# Mutating a minibinder against IbpA, step by step

The target was the molecular chaperone IbpA (HSP20 family) from an unclassified Brevibacterium.

Target sequence: MKETTRDSDVSRLQDLIDHSHLKSIDYYEVSARRFESESPAGESGNVSIDLAVRSDESEFGIRLTGTADFPQGQATVSVAGEYEAEDGFVVHERTVRHFANEVGVMTVLPYLREGVATITAKVFGSPVHLPIIPRGEITIDLEDPDSRESD

Starting minibinder: QEESEMKLRITITYVADDDDDEEFVIRLLLNVARFFVEAAEAAGAEDITVSLDKDKDDNGRTRYRAYIDFKLPDDNIPLFMAALASPPRQ

Predicted complex (target, then binder):
Amino acid sequence: MKETTRDSDVSRLQDLIDHSHLKSIDYYEVSARRFESESPAGESGNVSIDLAVRSDESEFGIRLTGTADFPQGQATVSVAGEYEAEDGFVVHERTVRHFANEVGVMTVLPYLREGVATITAKVFGSPVHLPIIPRGEITIDLEDPDSRESD
Amino acid sequence: QEESEMKLRITITYVADDDDDEEFVIRLLLNVARFFVEAAEAAGAEDITVSLDKDKDDNGRTRYRAYIDFKLPDDNIPLFMAALASPPRQ
């Protein structure tokens, strides 16, 4: 039985959680464009997600930036969760990184996912609004997987 | 019988500082990757692979990446996008 740096880290993480609050969810970019014709790379798509953590005195934040590159177009969403620690509480940079891993990323990730999916749905083409690809007509009537989760 | 398919790659990147625990970063990347794997599976994706990479960025900081690669029939791309747009079920 031994006390380790990890025991201290868990205690410091819990303290930071107890003495800080989510101040805001800030979007820094929501952009998309549709290509005039499908990209020559029409057989592949890429979604890149960059994670960044920052802290400055009593403030800290987790920023996720997602870029979707598809034959139809490109989209970027950058969103951050901004936190503030209580007056007088000492914020350790190492503890902020643990906070990001255990709390912060999971708080912000749903906003990134929804943002990317929503803007790509709007800009890359609603199946109803793009007569070039008949496959989209089929998917318009498909139920959301969430509507089936009532089992 | 072979339908038109799209090869998709999801890349998740985290640039670590000197003191970041590698196991901690890898766990984070895989937790995020799991959400995308679940969406891909729900959309009927094939050949799903997850791989990890580690290098240095331009400032000499360690950069971790997780890659999720899969194939998805073109007809199923809207299903994948819908799965991404949906709130988590739990």

All structures were computer models, and every effect on binding was predicted from them, not measured.

## Step 1: Leu8Arg and Leu28Tyr

The Leu8Arg, Leu28Tyr variant was predicted to bind far less avidly than the incumbent, the starting design. Leu8, in the binder's first strand, had rested against target Gly45 and Phe70, and Leu28, in its first helix, against target Leu51 and Asn101. The variant could not be placed reliably. A charge beside an aromatic patch, a bulky ring in a snug space, or both may have been responsible.

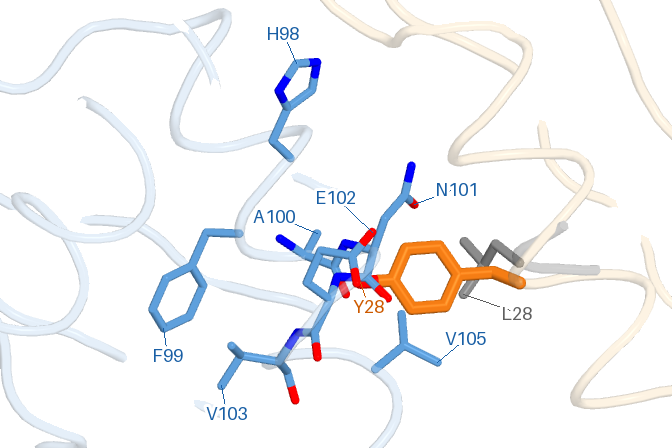
Leu28Tyr laid onto the earlier pose near target Asn101 and Val105, with the old side chain gray, the new one orange and target residues blue. In every panel, a dashed line is a polar contact in that particular model; the description keeps to bonds found in a majority of the models.

## Step 2: Ser4Gly and Arg89Tyr

Ser4Gly and Arg89Tyr left predicted binding flat, and the incumbent stayed. Neither serine nor glycine at binder position 4 engaged the target consistently. Arg89 had grazed target Pro145 and Asp146, while Tyr89, in a shifted pose, only brushed target Met106. These terminal loops seemed to contribute little.

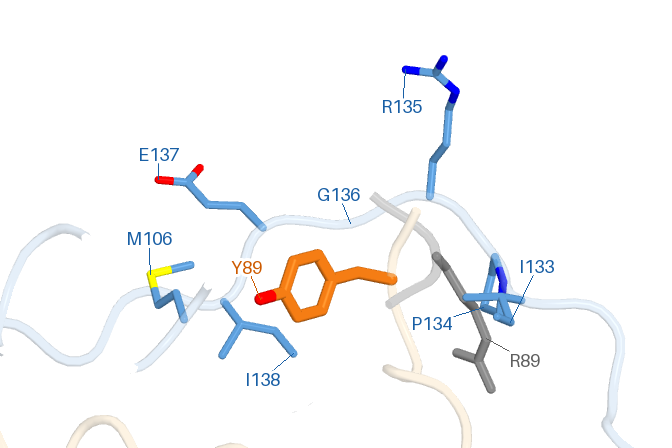
Arg89Tyr near target Met106 and Arg135, with the old binder laid onto the new pose.

## Step 3: Ile10Lys and Asp74Ser

With Ile10Lys and Asp74Ser, recognition of the target was expected to deteriorate sharply, so both were dropped. No dependable pose emerged. Ile10, in the binder's first strand, had lain against target Val47, whereas Asp74, in the second helix, had no regular partner. Lysine was the likelier culprit, since burying a charge against a hydrocarbon side chain is costly.

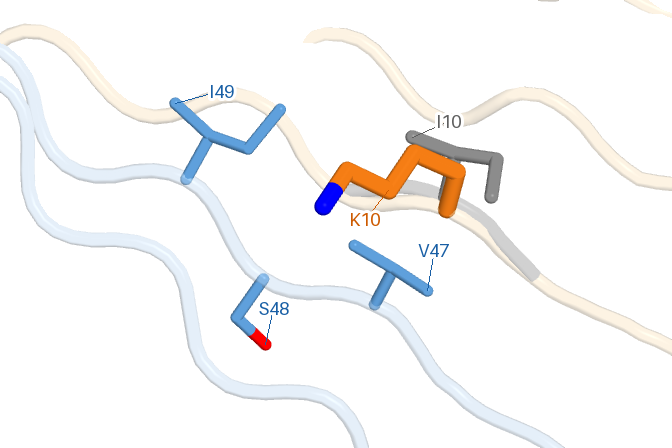
Ile10Lys laid onto the earlier pose beside target Val47 and Ile49.

## Step 4: Ile10Leu and Asp17Glu

With Ile10Leu and Asp17Glu, the modelled binder held the target less firmly, and the incumbent remained. Leu10 still met target Val47, and binder Phe36 gained contact with target Arg113. In the loop after the first strand, Glu17 still touched target Arg97 but lost aspartate's salt bridge to it, though it also escaped the like charge of target Glu93. The missing bridge may have mattered, as may leucine's weaker preference for strands.

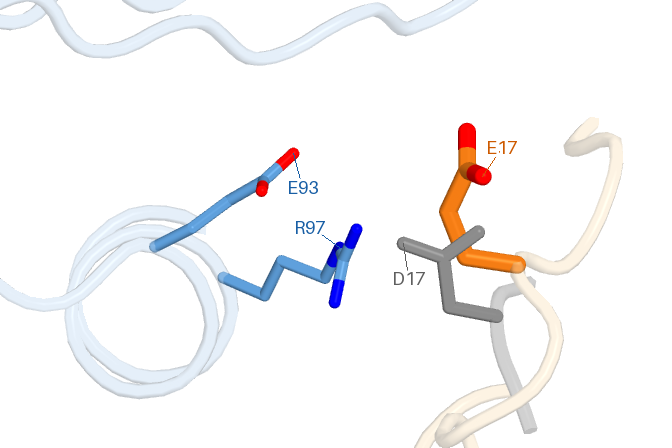
Asp17Glu beside target Glu93 and Arg97.

## Step 5: Leu28Met and Met81Leu

The Leu28Met, Met81Leu variant was predicted to bind more avidly and became the incumbent. Met28 kept target Leu51 and Asn101, added Ala100 and Val105, and formed a backbone hydrogen bond with Asn101. In the binder's second helix, Leu81 gave up methionine's contact with target Phe70 and only skimmed Ala117 and Thr120. This suggested that the benefit came from flexible Met28 settling between the target's strand and helix, although it was not tested alone.

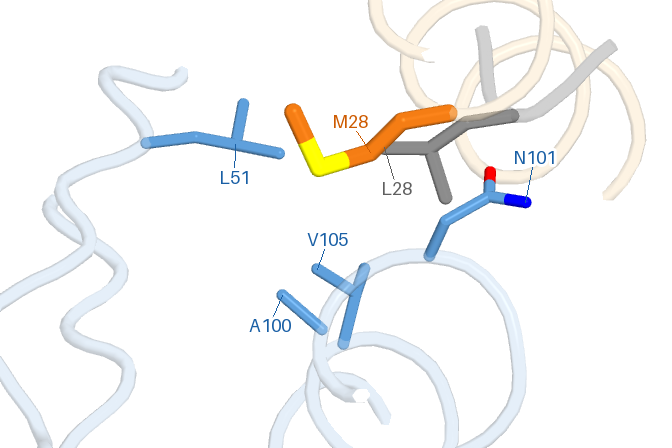
Leu28Met among target Leu51, Ala100, Asn101 and Val105.

## Step 6: Lys7Tyr and Leu81Thr

Lys7Tyr and Leu81Thr sent predicted binding far down, and neither was kept. Binder Lys7 had made backbone hydrogen bonds with target Glu43 and Gly45; Tyr7 kept only the latter and leaned on Ser44. The pose moved, Thr81 met target His129 instead of Ala117 and Thr120, and binder Met6 lost target Pro71. Frayed strand pairing or the small, polar threonine could have unsettled the fit.

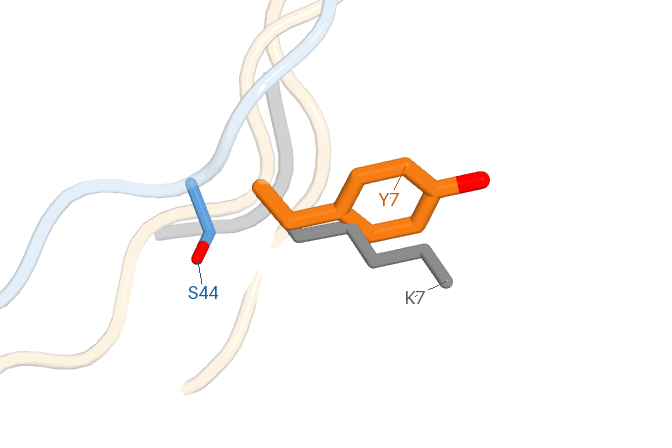
Lys7Tyr beside target Ser44, with the old binder laid onto the new pose.

## Step 7: Leu81Phe and Ser86Thr

Leu81Phe and Ser86Thr were expected to improve recognition, and both joined the incumbent. Where leucine had hardly reached the target, Phe81 nestled against its Phe70, Thr120 and Phe124. Thr86, in the binder's tail, lost serine's backbone hydrogen bond with target Arg113, while binder Asp17 and Asp19 gained salt bridges to target Arg97. A large ring filling an aromatic pocket was the most plausible source of the gain.

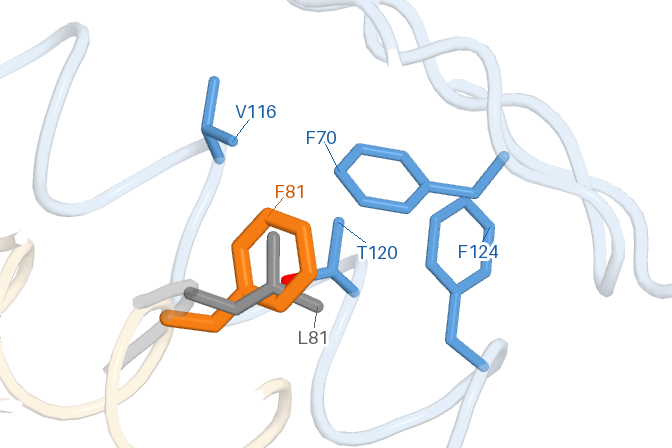
Leu81Phe among target Phe70, Val116, Thr120 and Phe124.

## Step 8: Leu8Arg and Arg89Lys

With Leu8Arg and Arg89Lys, the binder was predicted to hold the target far less firmly, and the incumbent stood. As in step 1, no trustworthy pose was found. Binder Arg89 had lacked a stable partner and lysine preserved its charge, so suspicion fell on the shared Leu8Arg, which replaced nonpolar contact with target Phe70 by a charged group.

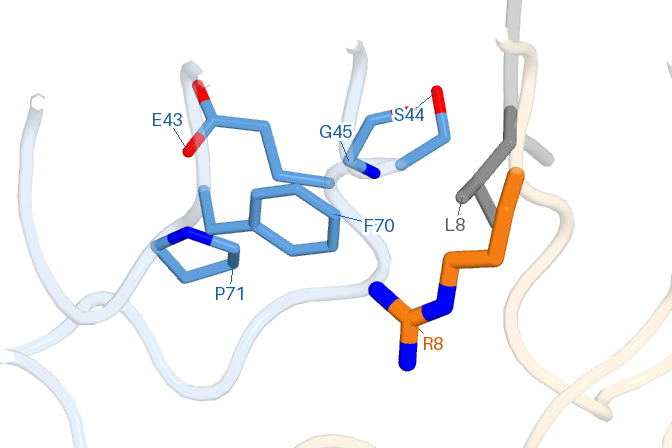
Leu8Arg near target Gly45, Phe70 and Pro71.

## Step 9: Asp20Trp and Arg89Gln

The Asp20Trp, Arg89Gln variant was predicted to bind less avidly and was set aside. Loop residue Asp20 had formed a salt bridge with target Arg97; Trp20 lay against target His98 instead. Binder position 89 remained unengaged, and binder Leu84 lost its backbone hydrogen bond to target Arg113. The ring's packing apparently did not repay the lost polar interactions.

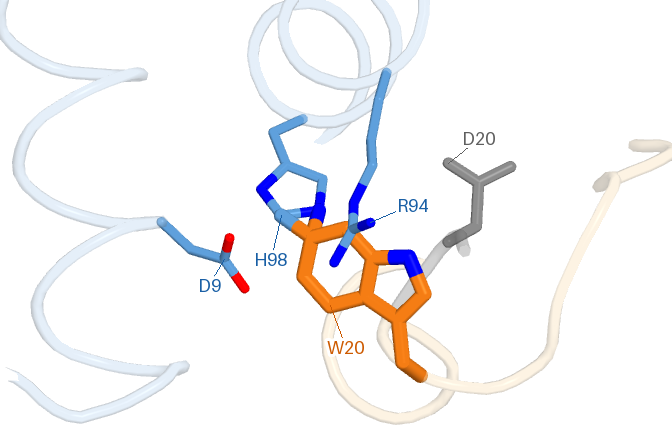
Asp20Trp near target Arg94 and His98, with the old binder laid onto the new pose.

## Step 10: Met6Leu and Leu84Tyr

Met6Leu and Leu84Tyr brought predicted binding steeply down and were discarded. Met6, in the first strand, had spanned target Ser44, Phe70 and Pro71, but the shorter, branched leucine reached only Ser44. Tyr84, in the second helix, lacked the backbone hydrogen bond to target Arg113 and merely grazed Ile132. Binder Phe35 also lost target Arg113, though binder Lys7 gained target Ser44. Either mutation could have done the damage.

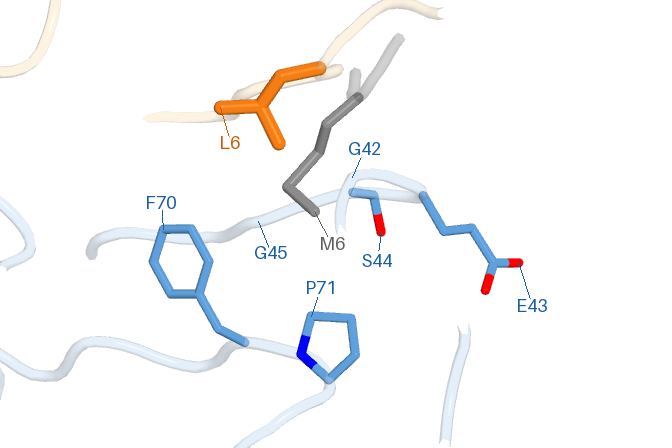
Met6Leu near target Ser44, Phe70 and Pro71.

## Step 11: Leu8Val and Asp74Lys

Recognition was expected to improve with Leu8Val and Asp74Lys, and this pair was carried forward. Val8 preserved the contact with target Phe70, and Lys74 formed a salt bridge with target Glu38 where aspartate had found no partner. Binder Asp17, Phe24 and Phe81 gained packing on target Arg97, Glu102 and Ala68, respectively. Valine's liking for strands and the new charge pair could each have helped.

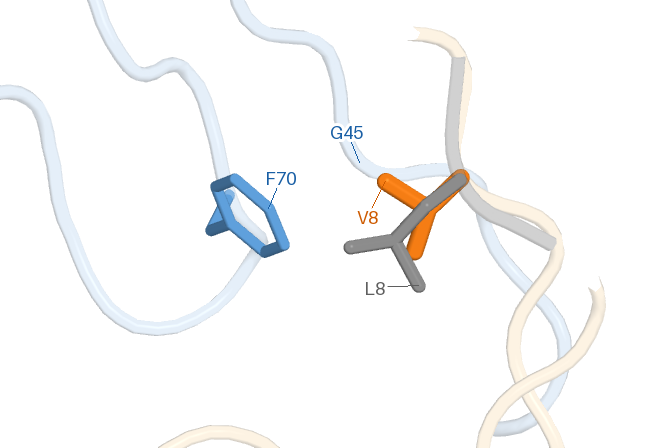
Leu8Val beside target Gly45 and Phe70.

## Step 12: Val8Leu and Phe81Gln

With Val8Leu and Phe81Gln, the modelled binder held the target much less firmly, so the incumbent was retained. Leu8 touched target Gly45 and Phe70. Phe81 had contacted target Ala68, Phe70, Val116, Thr120 and Phe124, but Gln81 only skirted Ala117 and Thr120. The pose shifted: binder Pro88 met target Pro110, while binder Ile77 and Leu84 lost target Phe70 and Val116. Since earlier incumbents had tolerated Leu8, the polar glutamine probably explained most of the loss.

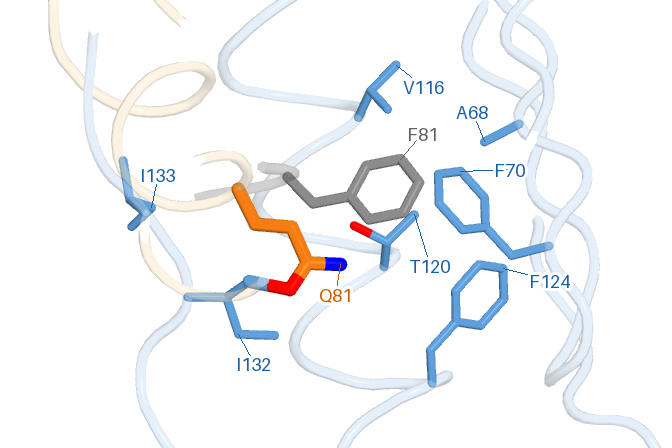
Phe81Gln near target Ala68, Phe70, Val116, Thr120 and Phe124.

## Step 13: Glu5Lys and Asp21Glu

The Glu5Lys, Asp21Glu variant was predicted to bind more avidly and took over as incumbent. Binder position 5 made no lasting contact either way. Loop residue Asp21 had bridged to target Arg94 and Arg97 and hydrogen-bonded to His98; Glu21 packed and paired with Arg94 alone. Binder Tyr14 gained a hydrogen bond to target Arg97, but binder Phe24 lost target Glu102, and binder Asp17 and Asp19 approached the like-charged target Glu93. These mixed changes did not clearly explain the gain.

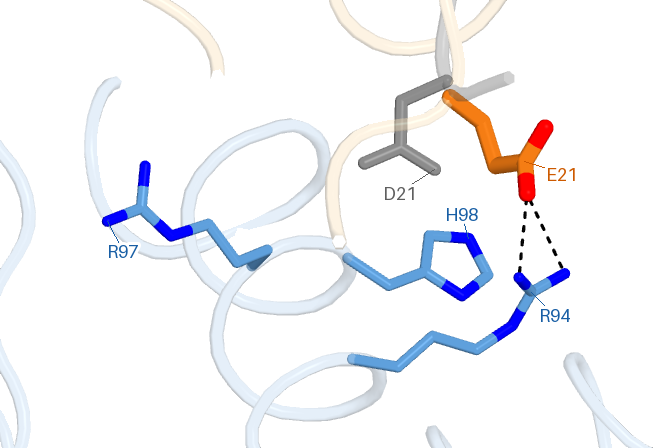
Asp21Glu beside target Arg94, Arg97 and His98.

## Step 14: Arg9Thr and Pro87Val

Arg9Thr and Pro87Val left predicted binding level and were not adopted. Thr9 kept arginine's hydrogen bonds to target Gly45 and Val47, which joined backbone to backbone and so needed no particular side chain. Val87, in the tail, gave up only a glancing touch on target Arg113, and binder Met6 picked up target Glu43.

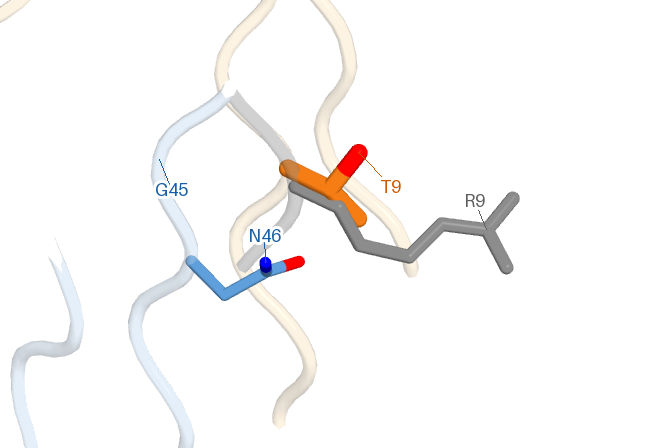
Arg9Thr beside target Gly45 and Asn46.

## Step 15: Arg27Ser and Pro87Val

With Arg27Ser and Pro87Val, recognition was expected to continue essentially unaltered, and the incumbent stayed. Serine removed the salt bridge from the binder's first helix to target Glu102, and Val87 again had no settled contact. That bridge seemed dispensable, perhaps because water competes well for exposed charges.

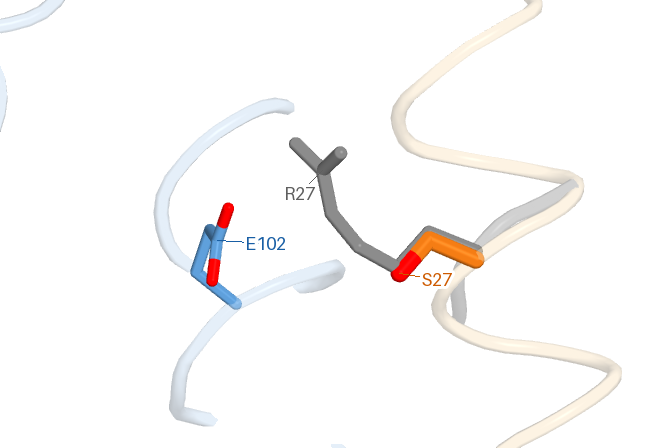
Arg27Ser beside target Glu102.

## Step 16: Asp19Phe and Phe24Val

With Asp19Phe and Phe24Val, the binder was predicted to hold the target about as firmly, and neither was kept. Phe19, in the loop, still lay against target Glu93 and Arg94, without aspartate's repulsion from Glu93. Val24, in the first helix, retained target His98 and Asn101 and added Glu102. Either both positions were tolerant or their effects cancelled.

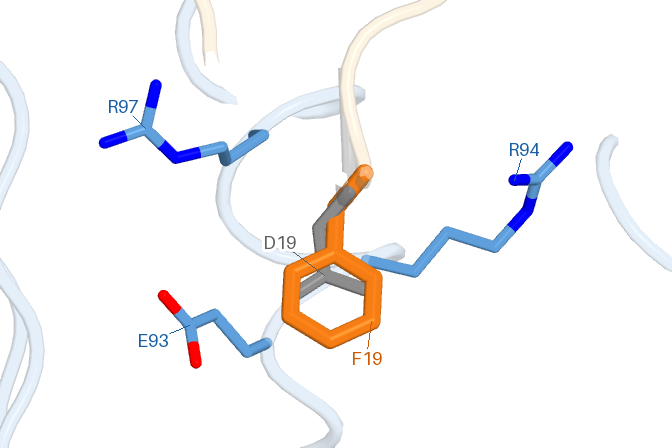
Asp19Phe near target Glu93, Arg94 and Arg97.

## The final design

The best design came from step 13 and carried Glu5Lys, Leu8Val, Asp21Glu, Leu28Met, Asp74Lys, Met81Phe and Ser86Thr. Its interface was modelled with confidence, and its predicted binding far exceeded that of the start.

Final sequence: QEESKMKVRITITYVADDDDEEEFVIRMLLNVARFFVEAAEAAGAEDITVSLDKDKDDNGRTRYRAYIDFKLPKDNIPLFFAALATPPRQ

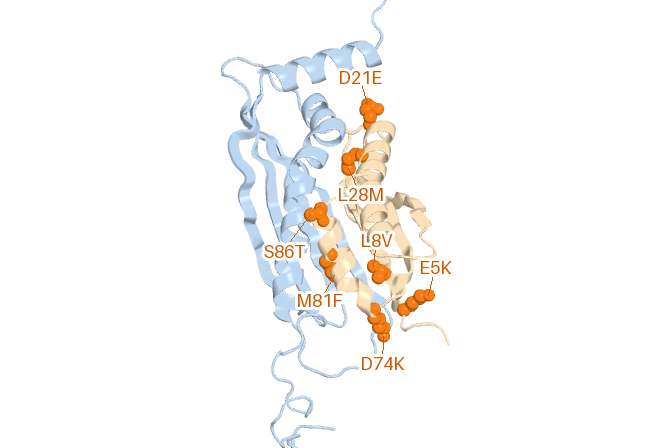
The final complex, with the target pale blue, the binder pale orange and side chains that differ from the start as orange spheres.

## What this target wants from a binder

The predictions favored a binder strand, residues 7 to 13, paired through its backbone with target residues 43 to 51. Nonpolar side chains accompanied it: Met6 and Val8 against target Phe70, Ile10 against target Val47, and Ile12 against target Ile49 and Leu51.

From the binder's helices, they favored flexible Met28 between target Leu51 and Val105, aromatic Phe81 by target Phe70 and Phe124, and Leu84 with its backbone bonded to target Arg113. In the loop, they favored Asp17, Asp20 and Glu21 facing target Arg97 and Arg94. Binder positions 4, 9, 27 and 87 appeared forgiving.

The predictions argued against positive charges at binder positions 8 and 10, polar side chains at 81, and giving up the aspartate bridges to target Arg97. Because mutations came in pairs, each of these preferences remained an inference.